# Fitting a nanobody to a cyclophilin-like domain

A histidine sits in a loop at the binding site of our target, a cyclophilin-like domain-containing protein from the Terrabacteria group. It shares the site with aromatic, aliphatic and acidic side chains.

Target sequence: MRLRVVIGDTTLTGRLFDNATARDLASQLPMTLTFGDLHGVEKGAPLPRKLSVDGMPAGDDPQVGDLGYWAPDGNLVLYYGDVAYWNGIMRIGHLDGDMDALATLSGDFSATVELVG

Starting nanobody (VHH): QVQLVESGGGLVQAGGSLRLSCAASGSTFRIFVMGWYRQAPGKQRELVAAILVKGKTKYADSVKGRFTISRGNAKNTVYLQMNSLSVEDTAVYYCAALDYGSGTGISDPDSYQYWGQGTQVTVSS

Predicted structure:
Amino acid sequence: MRLRVVIGDTTLTGRLFDNATARDLASQLPMTLTFGDLHGVEKGAPLPRKLSVDGMPAGDDPQVGDLGYWAPDGNLVLYYGDVAYWNGIMRIGHLDGDMDALATLSGDFSATVELVG
Amino acid sequence: QVQLVESGGGLVQAGGSLRLSCAASGSTFRIFVMGWYRQAPGKQRELVAAILVKGKTKYADSVKGRFTISRGNAKNTVYLQMNSLSVEDTAVYYCAALDYGSGTGISDPDSYQYWGQGTQVTVSS
């Protein structure tokens, strides 16, 4: 399942994984969300409601480029740095290419997340 | 449920060095950032240095090149090596920590959930 994240004139493309949390996110797309930087390693945006975590592991160690869900707070997360394993991280997709576009954004930004096709 | 205990403060001559230590105990498994803040009389508490669990660091501009933050092997202890001290470094130094998923930035003291009691550093001329 292909998706894109549109930030002004920049478009990041990627895929959603085949899991319950990713499917629950997809059921609500498109969405426009406000992302903020978290500690120079991730961009997070609160979702309007929490997603299902049925069948998901307790946590994960996301790769740089992953799309994730932080279950305790209900946030969609774009990982551009190394954060290690944490309970509550759900890996739900992966963005193509390098994350330089994310790493150079400062402050909050608006982005539209949508399925392709 | 996290306790932070600082040590290593004291009186030192200008140009000298001190090494501060901070040991975290309790439910430390969620700690993502540990760092040092300082507060001089009549001033706001300011970031000195911070270190993330994977080793990324941040320093205040005023201490770059003179101070070094490091993490112990168990990742529950951090050190601040302070060299070339001047009277402007006189302050109470606080260890601080935050859990993963909390707060917004490592330079914002409101992002930190756990604080030590502070240790006095006094630099004499």

Every structure here is predicted, and every verdict on binding is computed from those structures rather than measured. Numbering runs sequentially along each chain, with no antibody scheme. Each mutant is built from the best design so far and compared with it.

## 1. F29D

Binder Phe29, in CDR1, only grazes target Trp86. Will the target be bound less tightly after F29D?

Result: No, it is predicted to be bound more tightly, and F29D is kept. Asp29 also grazes Trp86, while binder Leu52 now rests on target Val41 and binder Thr104 on target Leu38. The benefit may be indirect, through a small shift in pose.

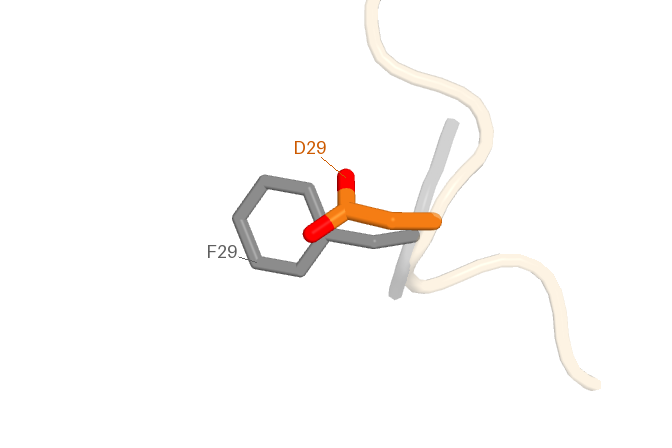
F29D with the old side chain gray and the new one orange; target residues, blue in other close-ups, are too distant to be drawn. Each close-up shows one of several predicted models, with close polar atoms joined by dashes; the text counts only contacts that most of the models share.

## 2. G103R

Binder Gly103, in CDR3, brushes target Leu38 and His39. Is G103R a good idea or a bad idea for binding?

Result: A bad idea; predicted binding drops, so glycine stays. Arg103 merely brushes Leu38, and binder Thr104 loses its backbone hydrogen bond with target His39. The loop may need glycine's flexibility to position the next residue.

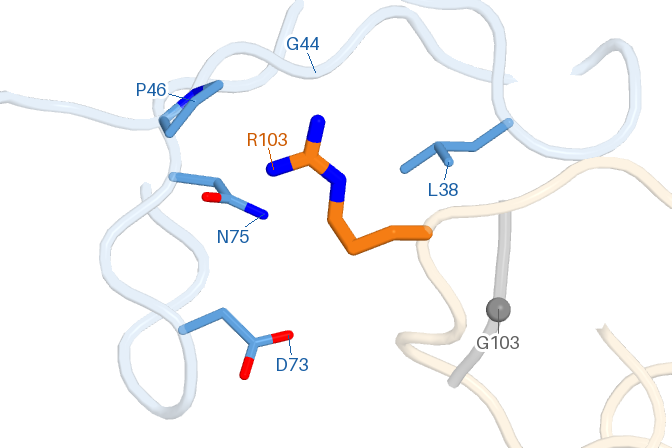
G103R, with the old binder laid onto the new pose, near target Leu38, Asp73 and Asn75.

## 3. F32W

Binder Phe32, in CDR1, lies against target His39, Val41, Val83 and Trp86. Does F32W bring stronger binding than the best design so far?

Result: No, predicted binding weakens greatly, and the change is dropped. The mutant has no reliable modelled pose. Tryptophan's double ring may be too large for the space among these side chains.

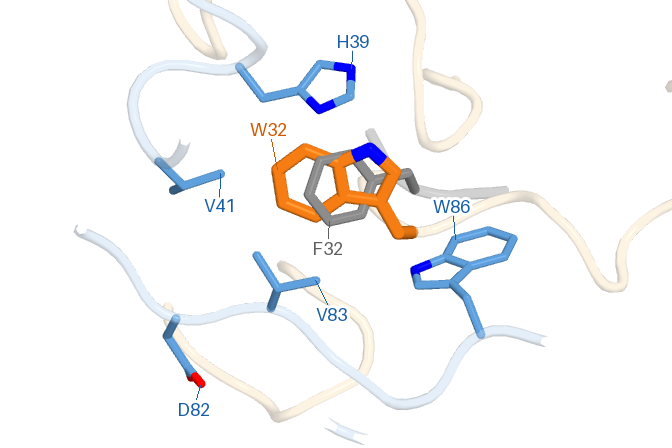
F32W among target His39, Val41, Val83 and Trp86.

## 4. L52I and S102R

Binder Leu52, in CDR2, rests on target Val41, and binder Ser102, in CDR3, has a backbone hydrogen bond to target His39. Should we expect L52I with S102R to boost binding?

Result: No, expect a steep decline; neither change is kept. Ile52 only skims His39 and Val41, while Arg102 retains the backbone bond. Binder Tyr100 gains a hydrogen bond to target Tyr79, but binder Thr104 loses its hold on target Leu38 and His39. These losses may explain the decline, though neither change can be singled out.

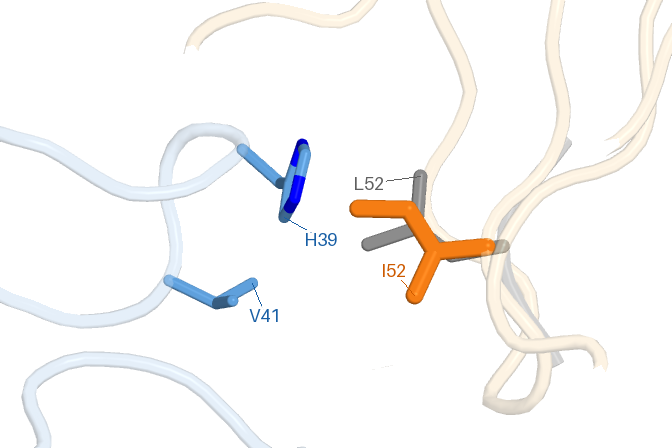
L52I beside target His39 and Val41.

## 5. G101R

Binder Gly101, in CDR3, makes faint contact with target Trp70 and Asp73. Will the target be bound less tightly after G101R?

Result: Yes, far less tightly in the prediction, so Gly101 stays. No dependable pose emerges. Although arginine could in principle pair with Asp73, there is probably too little room for it, or the backbone needs a shape that favors glycine.

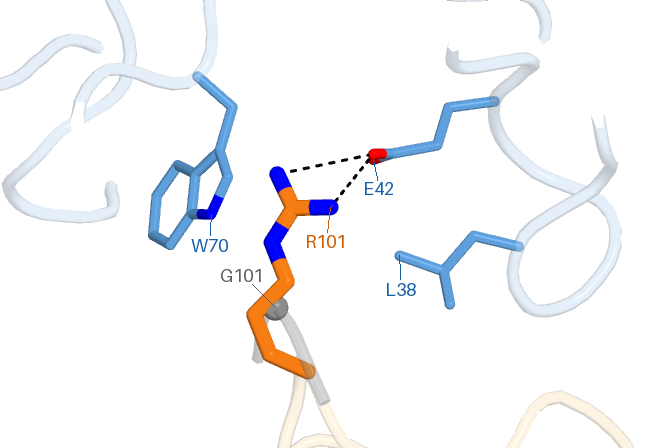
G101R near target Leu38, Glu42 and Trp70.

## 6. Y100F

Binder Tyr100, in CDR3, nestles against target Glu42, Trp70, Trp86 and Ile89 and hydrogen-bonds to Glu42. Y100F: good idea or bad idea?

Result: A bad idea; predicted binding drops sharply, and tyrosine is retained. The complex cannot be modelled with confidence. Phenylalanine lacks only the hydroxyl, which suggests that the bond to Glu42 matters greatly: covering a carboxylate without giving it a partner is costly.

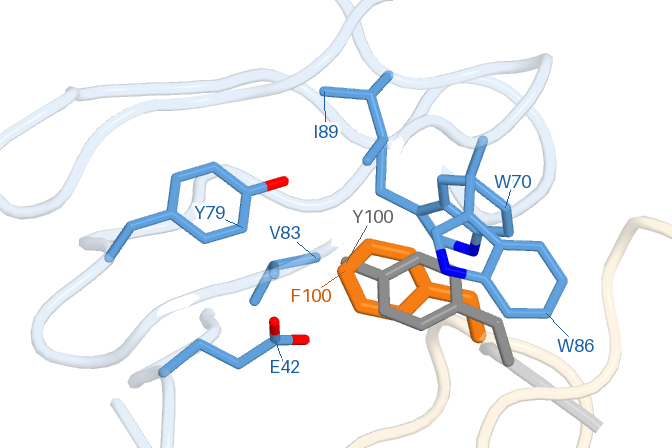
Y100F among target Glu42, Trp70, Tyr79, Trp86 and Ile89.

## 7. F32H

Binder Phe32 still sits against target His39, Val41, Val83 and Trp86. Does F32H bring about stronger binding?

Result: No, computed binding is much weaker, and Phe32 stays. The mutant's placement is uncertain. Histidine is smaller and more polar, and probably suits this largely hydrophobic patch poorly. Together with F32W, this suggests that both ring size and polarity matter.

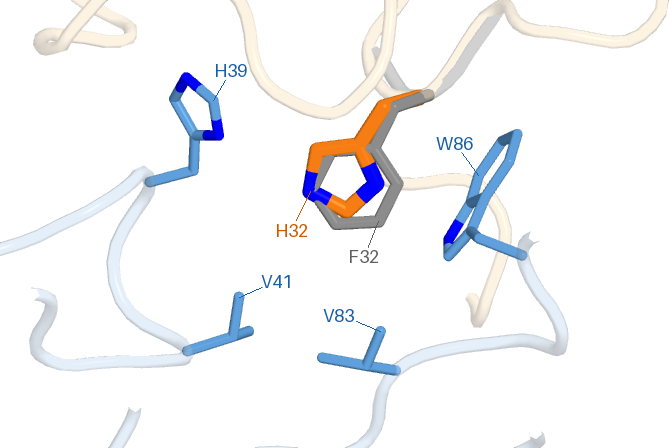
F32H among target His39, Val41, Val83 and Trp86.

## 8. K54H

Binder Lys54, in CDR2, lies along target Asp82 and Ala84 and forms a salt bridge with Asp82. Should we expect K54H to boost binding?

Result: No, expect a large decline; the change is discarded. No trustworthy pose is found. Histidine is shorter and mostly uncharged at neutral pH, so it probably cannot replace the salt bridge.

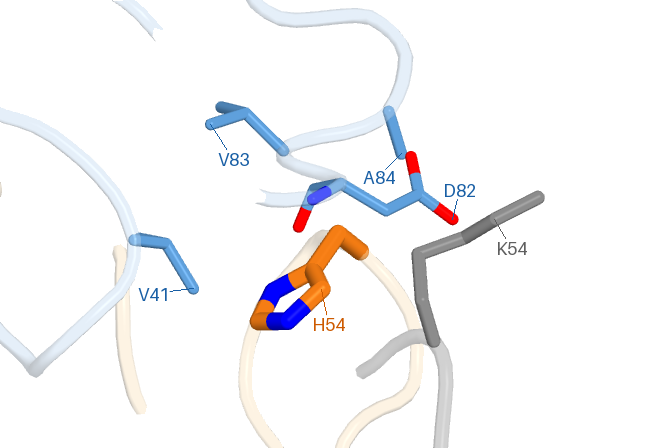
K54H near target Val41, Asp82, Val83 and Ala84.

## 9. K56V

Binder Lys56, in CDR2, hydrogen-bonds to the backbone of target Gly40. Will the target be held less tightly after K56V?

Result: Yes, a looser hold is predicted, so lysine stays. Val56 has no consistent contact with the target, and binder Thr104 slips off target Leu38. Valine's short side chain cannot donate a hydrogen bond, which likely contributes.

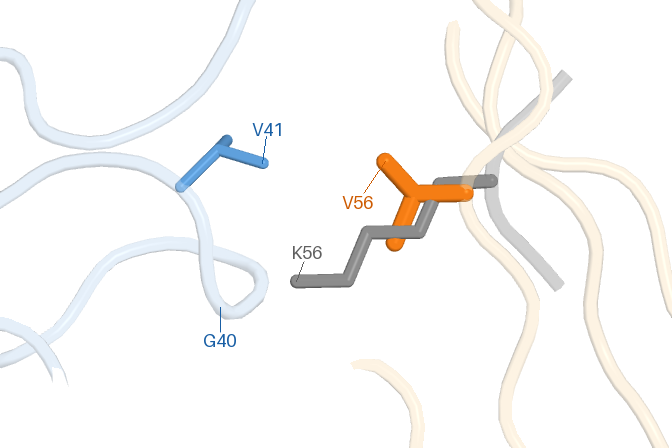
K56V beside target Gly40 and Val41.

## 10. T104Y and I106D

In CDR3, binder Thr104 rests on target Leu38 and shares a backbone hydrogen bond with target His39, against which binder Ile106 also leans. Is T104Y with I106D a good idea or a bad one?

Result: A good idea; predicted affinity rises, and both changes are kept. Tyr104 spreads across target Gly36, Asp37, Leu38, Glu42 and Gly44 and hydrogen-bonds to Glu42. Asp106 sits near target Asp37, a potentially repulsive pairing.

Contacts also shift around target His39, which loses binder Phe32, Leu98 and Ser102 as partners and gains binder Val33 and Leu52. Phe32 now reaches target Leu38. The target's strand glycines plausibly leave a flat bed for a ring, but this mutant cannot separate the effects of its two changes.

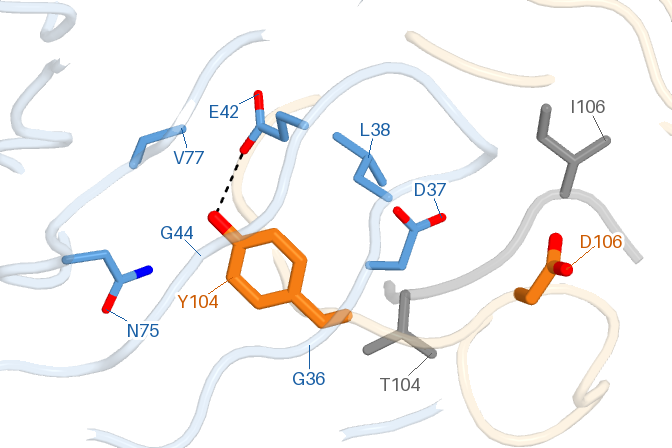
T104Y and I106D near target Gly36, Asp37, Leu38, Glu42 and Gly44.

## 11. G103Y

Binder Gly103 now just grazes target Leu38. Does G103Y give stronger binding than the best design so far?

Result: No, predicted binding weakens severely, and glycine stays. Tyr103 covers target Asp37, Leu38, Glu42, Gly44 and Asn75 and hydrogen-bonds to Glu42, but binder Tyr104 loses target Gly36, Asp37 and Leu38. The rings appear to compete for one surface. As with G103R, adding a side chain here costs the neighbor its contacts.

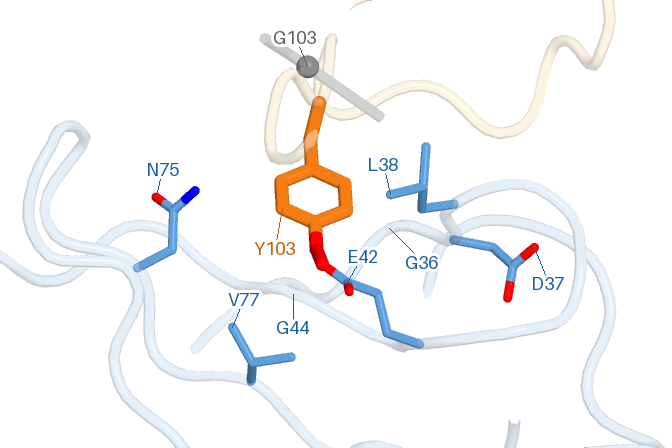
G103Y near target Asp37, Leu38, Glu42, Gly44 and Asn75.

## 12. Y100M

Binder Tyr100 now contacts target Leu38, Glu42, Trp70, Val83, Trp86 and Ile89, with hydrogen bonds to target Glu42 and Tyr79. Should we expect a boost from Y100M?

Result: No, expect binding to fall a long way; Tyr100 remains. The mutant yields no convincing pose. Like phenylalanine, methionine is hydrophobic but has no hydroxyl, so nonpolar contact alone seems insufficient in this pocket.

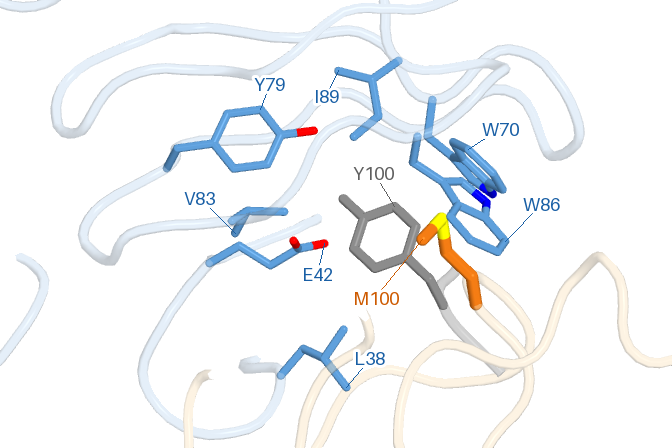
Y100M among target Leu38, Glu42, Trp70, Tyr79 and Trp86.

## 13. L52S

Binder Leu52 presses against target His39 and Val41. Will the target be bound less tightly after L52S?

Result: No, tighter binding is predicted, and L52S is carried forward. Ser52 makes a backbone hydrogen bond to His39. Binder Lys56 trades its bond to target Gly40 for a backbone bond to His39 and settles against His39 and Val41, while binder Tyr112 loses contact with His39. A small polar residue may let CDR2 fit this target loop more closely.

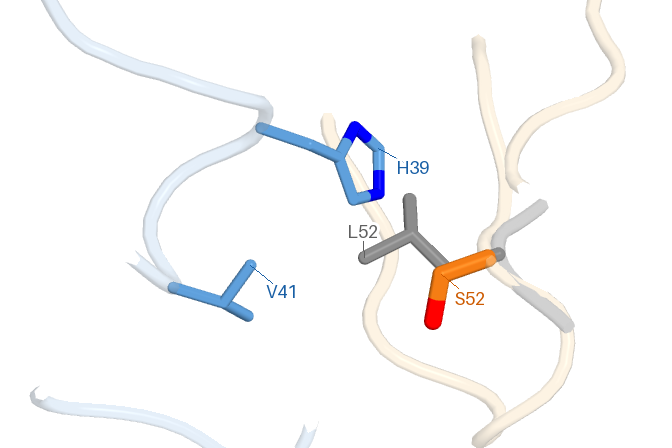
L52S beside target His39 and Val41.

## 14. V53W

Binder Val53, in CDR2, hardly reaches target Trp86. V53W: good idea or bad idea for binding?

Result: A bad idea; modelled binding drops, and valine stays. Trp53 only skims target Ala84. Binder Lys56 gains contact with target Gly40, and binder Asp106 loses a backbone hydrogen bond with target Asp37. The large ring seems to find little to rest on, though the contacts give no clear cause for the drop.

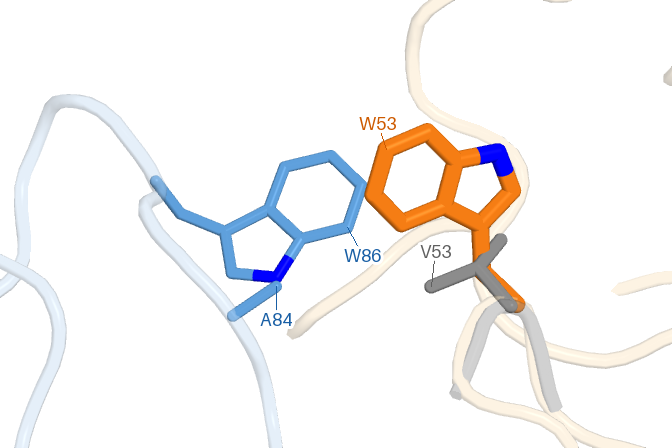
V53W near target Ala84 and Trp86.

## 15. V33A

Binder Val33, in CDR1, leans on target His39. Does V33A bring about stronger binding?

Result: No, predicted binding weakens, so Val33 is retained. Ala33 still meets His39, now joined by the binder's Phe32 and Ser52, and the backbone bond between binder Asp106 and target Asp37 is lost. Alanine's smaller surface may support the histidine less well.

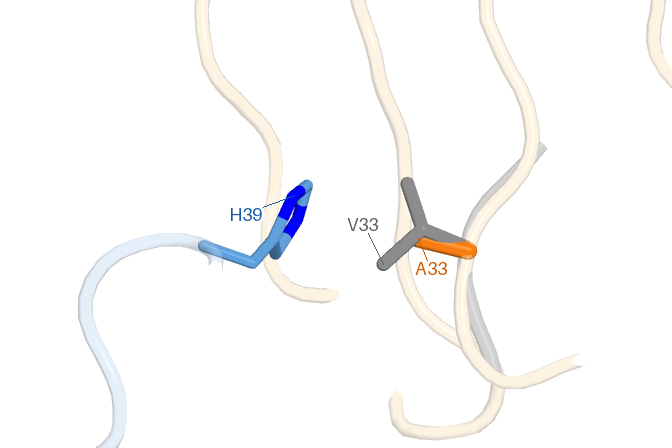
V33A beside target His39.

## 16. R30N and Y104E

Binder Arg30, in CDR1, brushes target Trp86. Binder Tyr104 covers target Gly36, Asp37, Leu38, Glu42 and Gly44 and hydrogen-bonds to Glu42. Should we expect R30N with Y104E to boost binding?

Result: No, expect a major decline; both changes are dropped. No reliable pose is obtained. Replacing the ring with a negative charge near Asp37 and Glu42 is a plausible cause, but R30N may also contribute.

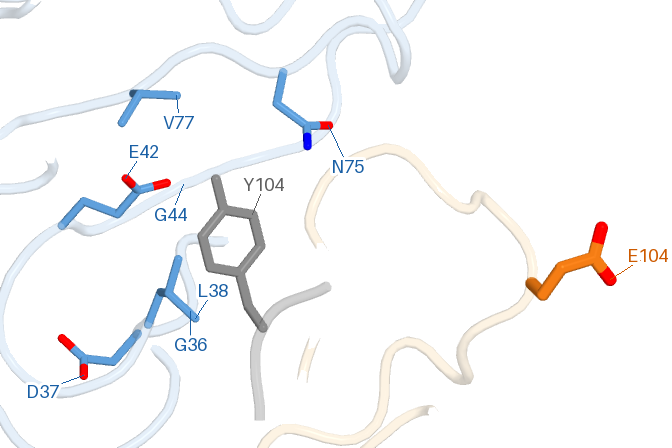
Y104E, with the mutant laid onto the earlier design's pose, near target Asp37, Leu38 and Glu42.

## 17. Y104R

Binder Tyr104 still lies across the target's strands, beside target Asp37 and bonded to target Glu42. Will the target be bound less tightly after Y104R?

Result: Yes, less tightly by prediction, and tyrosine stays. Arg104 makes only glancing contact with Asp37, while binder Lys56 gains target Gly40. Opposite charge apparently cannot make up for tyrosine's broad contact and hydrogen bond.

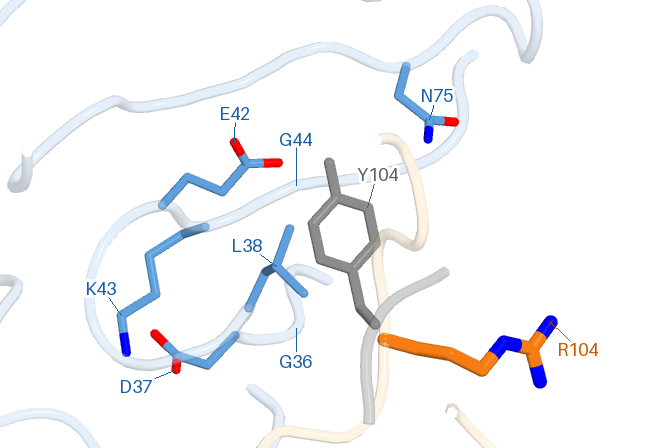
Y104R near target Gly36, Asp37, Leu38, Glu42 and Gly44.

## 18. A50G

Binder Ala50, in CDR2, lightly touches target His39. Is A50G a good idea or a bad idea?

Result: Neither, really. Predicted binding holds about steady, and Ala50 stays. Gly50 touches His39 just as lightly, so the methyl group seems to add little. The backbone bond between binder Asp106 and target Asp37 disappears here too, suggesting that its loss alone does not explain V53W or V33A.

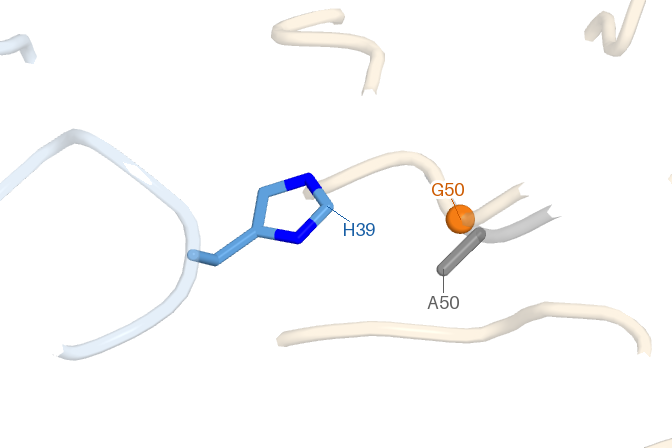
A50G beside target His39.

## What this target wants

The best design overall carries F29D, L52S, T104Y and I106D. It is predicted to bind far better than the starting nanobody, and its interface is modelled with confidence.

Final sequence: QVQLVESGGGLVQAGGSLRLSCAASGSTDRIFVMGWYRQAPGKQRELVAAISVKGKTKYADSVKGRFTISRGNAKNTVYLQMNSLSVEDTAVYYCAALDYGSGYGDSDPDSYQYWGQGTQVTVSS

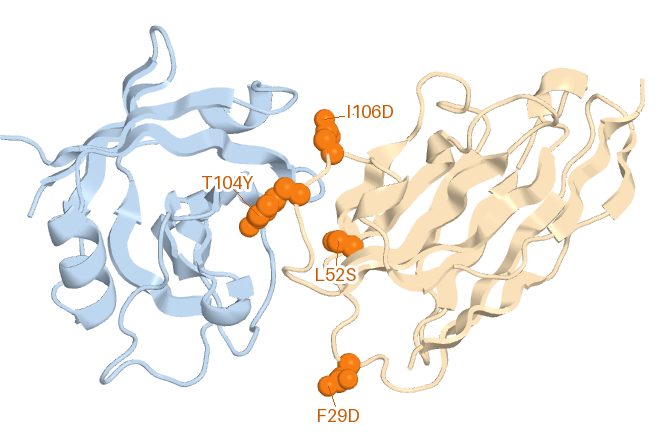
The whole final complex, with the target pale blue, the binder pale orange and the side chains that differ from the start as orange spheres.

The predictions favor an interface built on three aromatic binder residues. Tyr100 sets its ring among hydrophobic side chains, including target Trp70 and Trp86, and hydrogen-bonds to target Glu42 and Tyr79. Tyr104 lies over the target's strands and also bonds to Glu42. Phe32 supplies a nonpolar ring of suitable size for target Leu38, Val41, Val83 and Trp86.

Around these, the predictions favor binder Lys54 for its salt bridge with target Asp82. At the target's His39 loop, they favor the binder's small polar Ser52, long Lys56 and hydrophobic Val33. Glycine is preferred at binder positions 101 and 103, and aspartate over phenylalanine at 29, probably for indirect reasons.

They argue against putting bulk at binder positions 53, 101 or 103, changing the ring at 32, removing the hydroxyl at 100, shortening the lysines at 54 and 56, or trading the ring at 104 for a charge.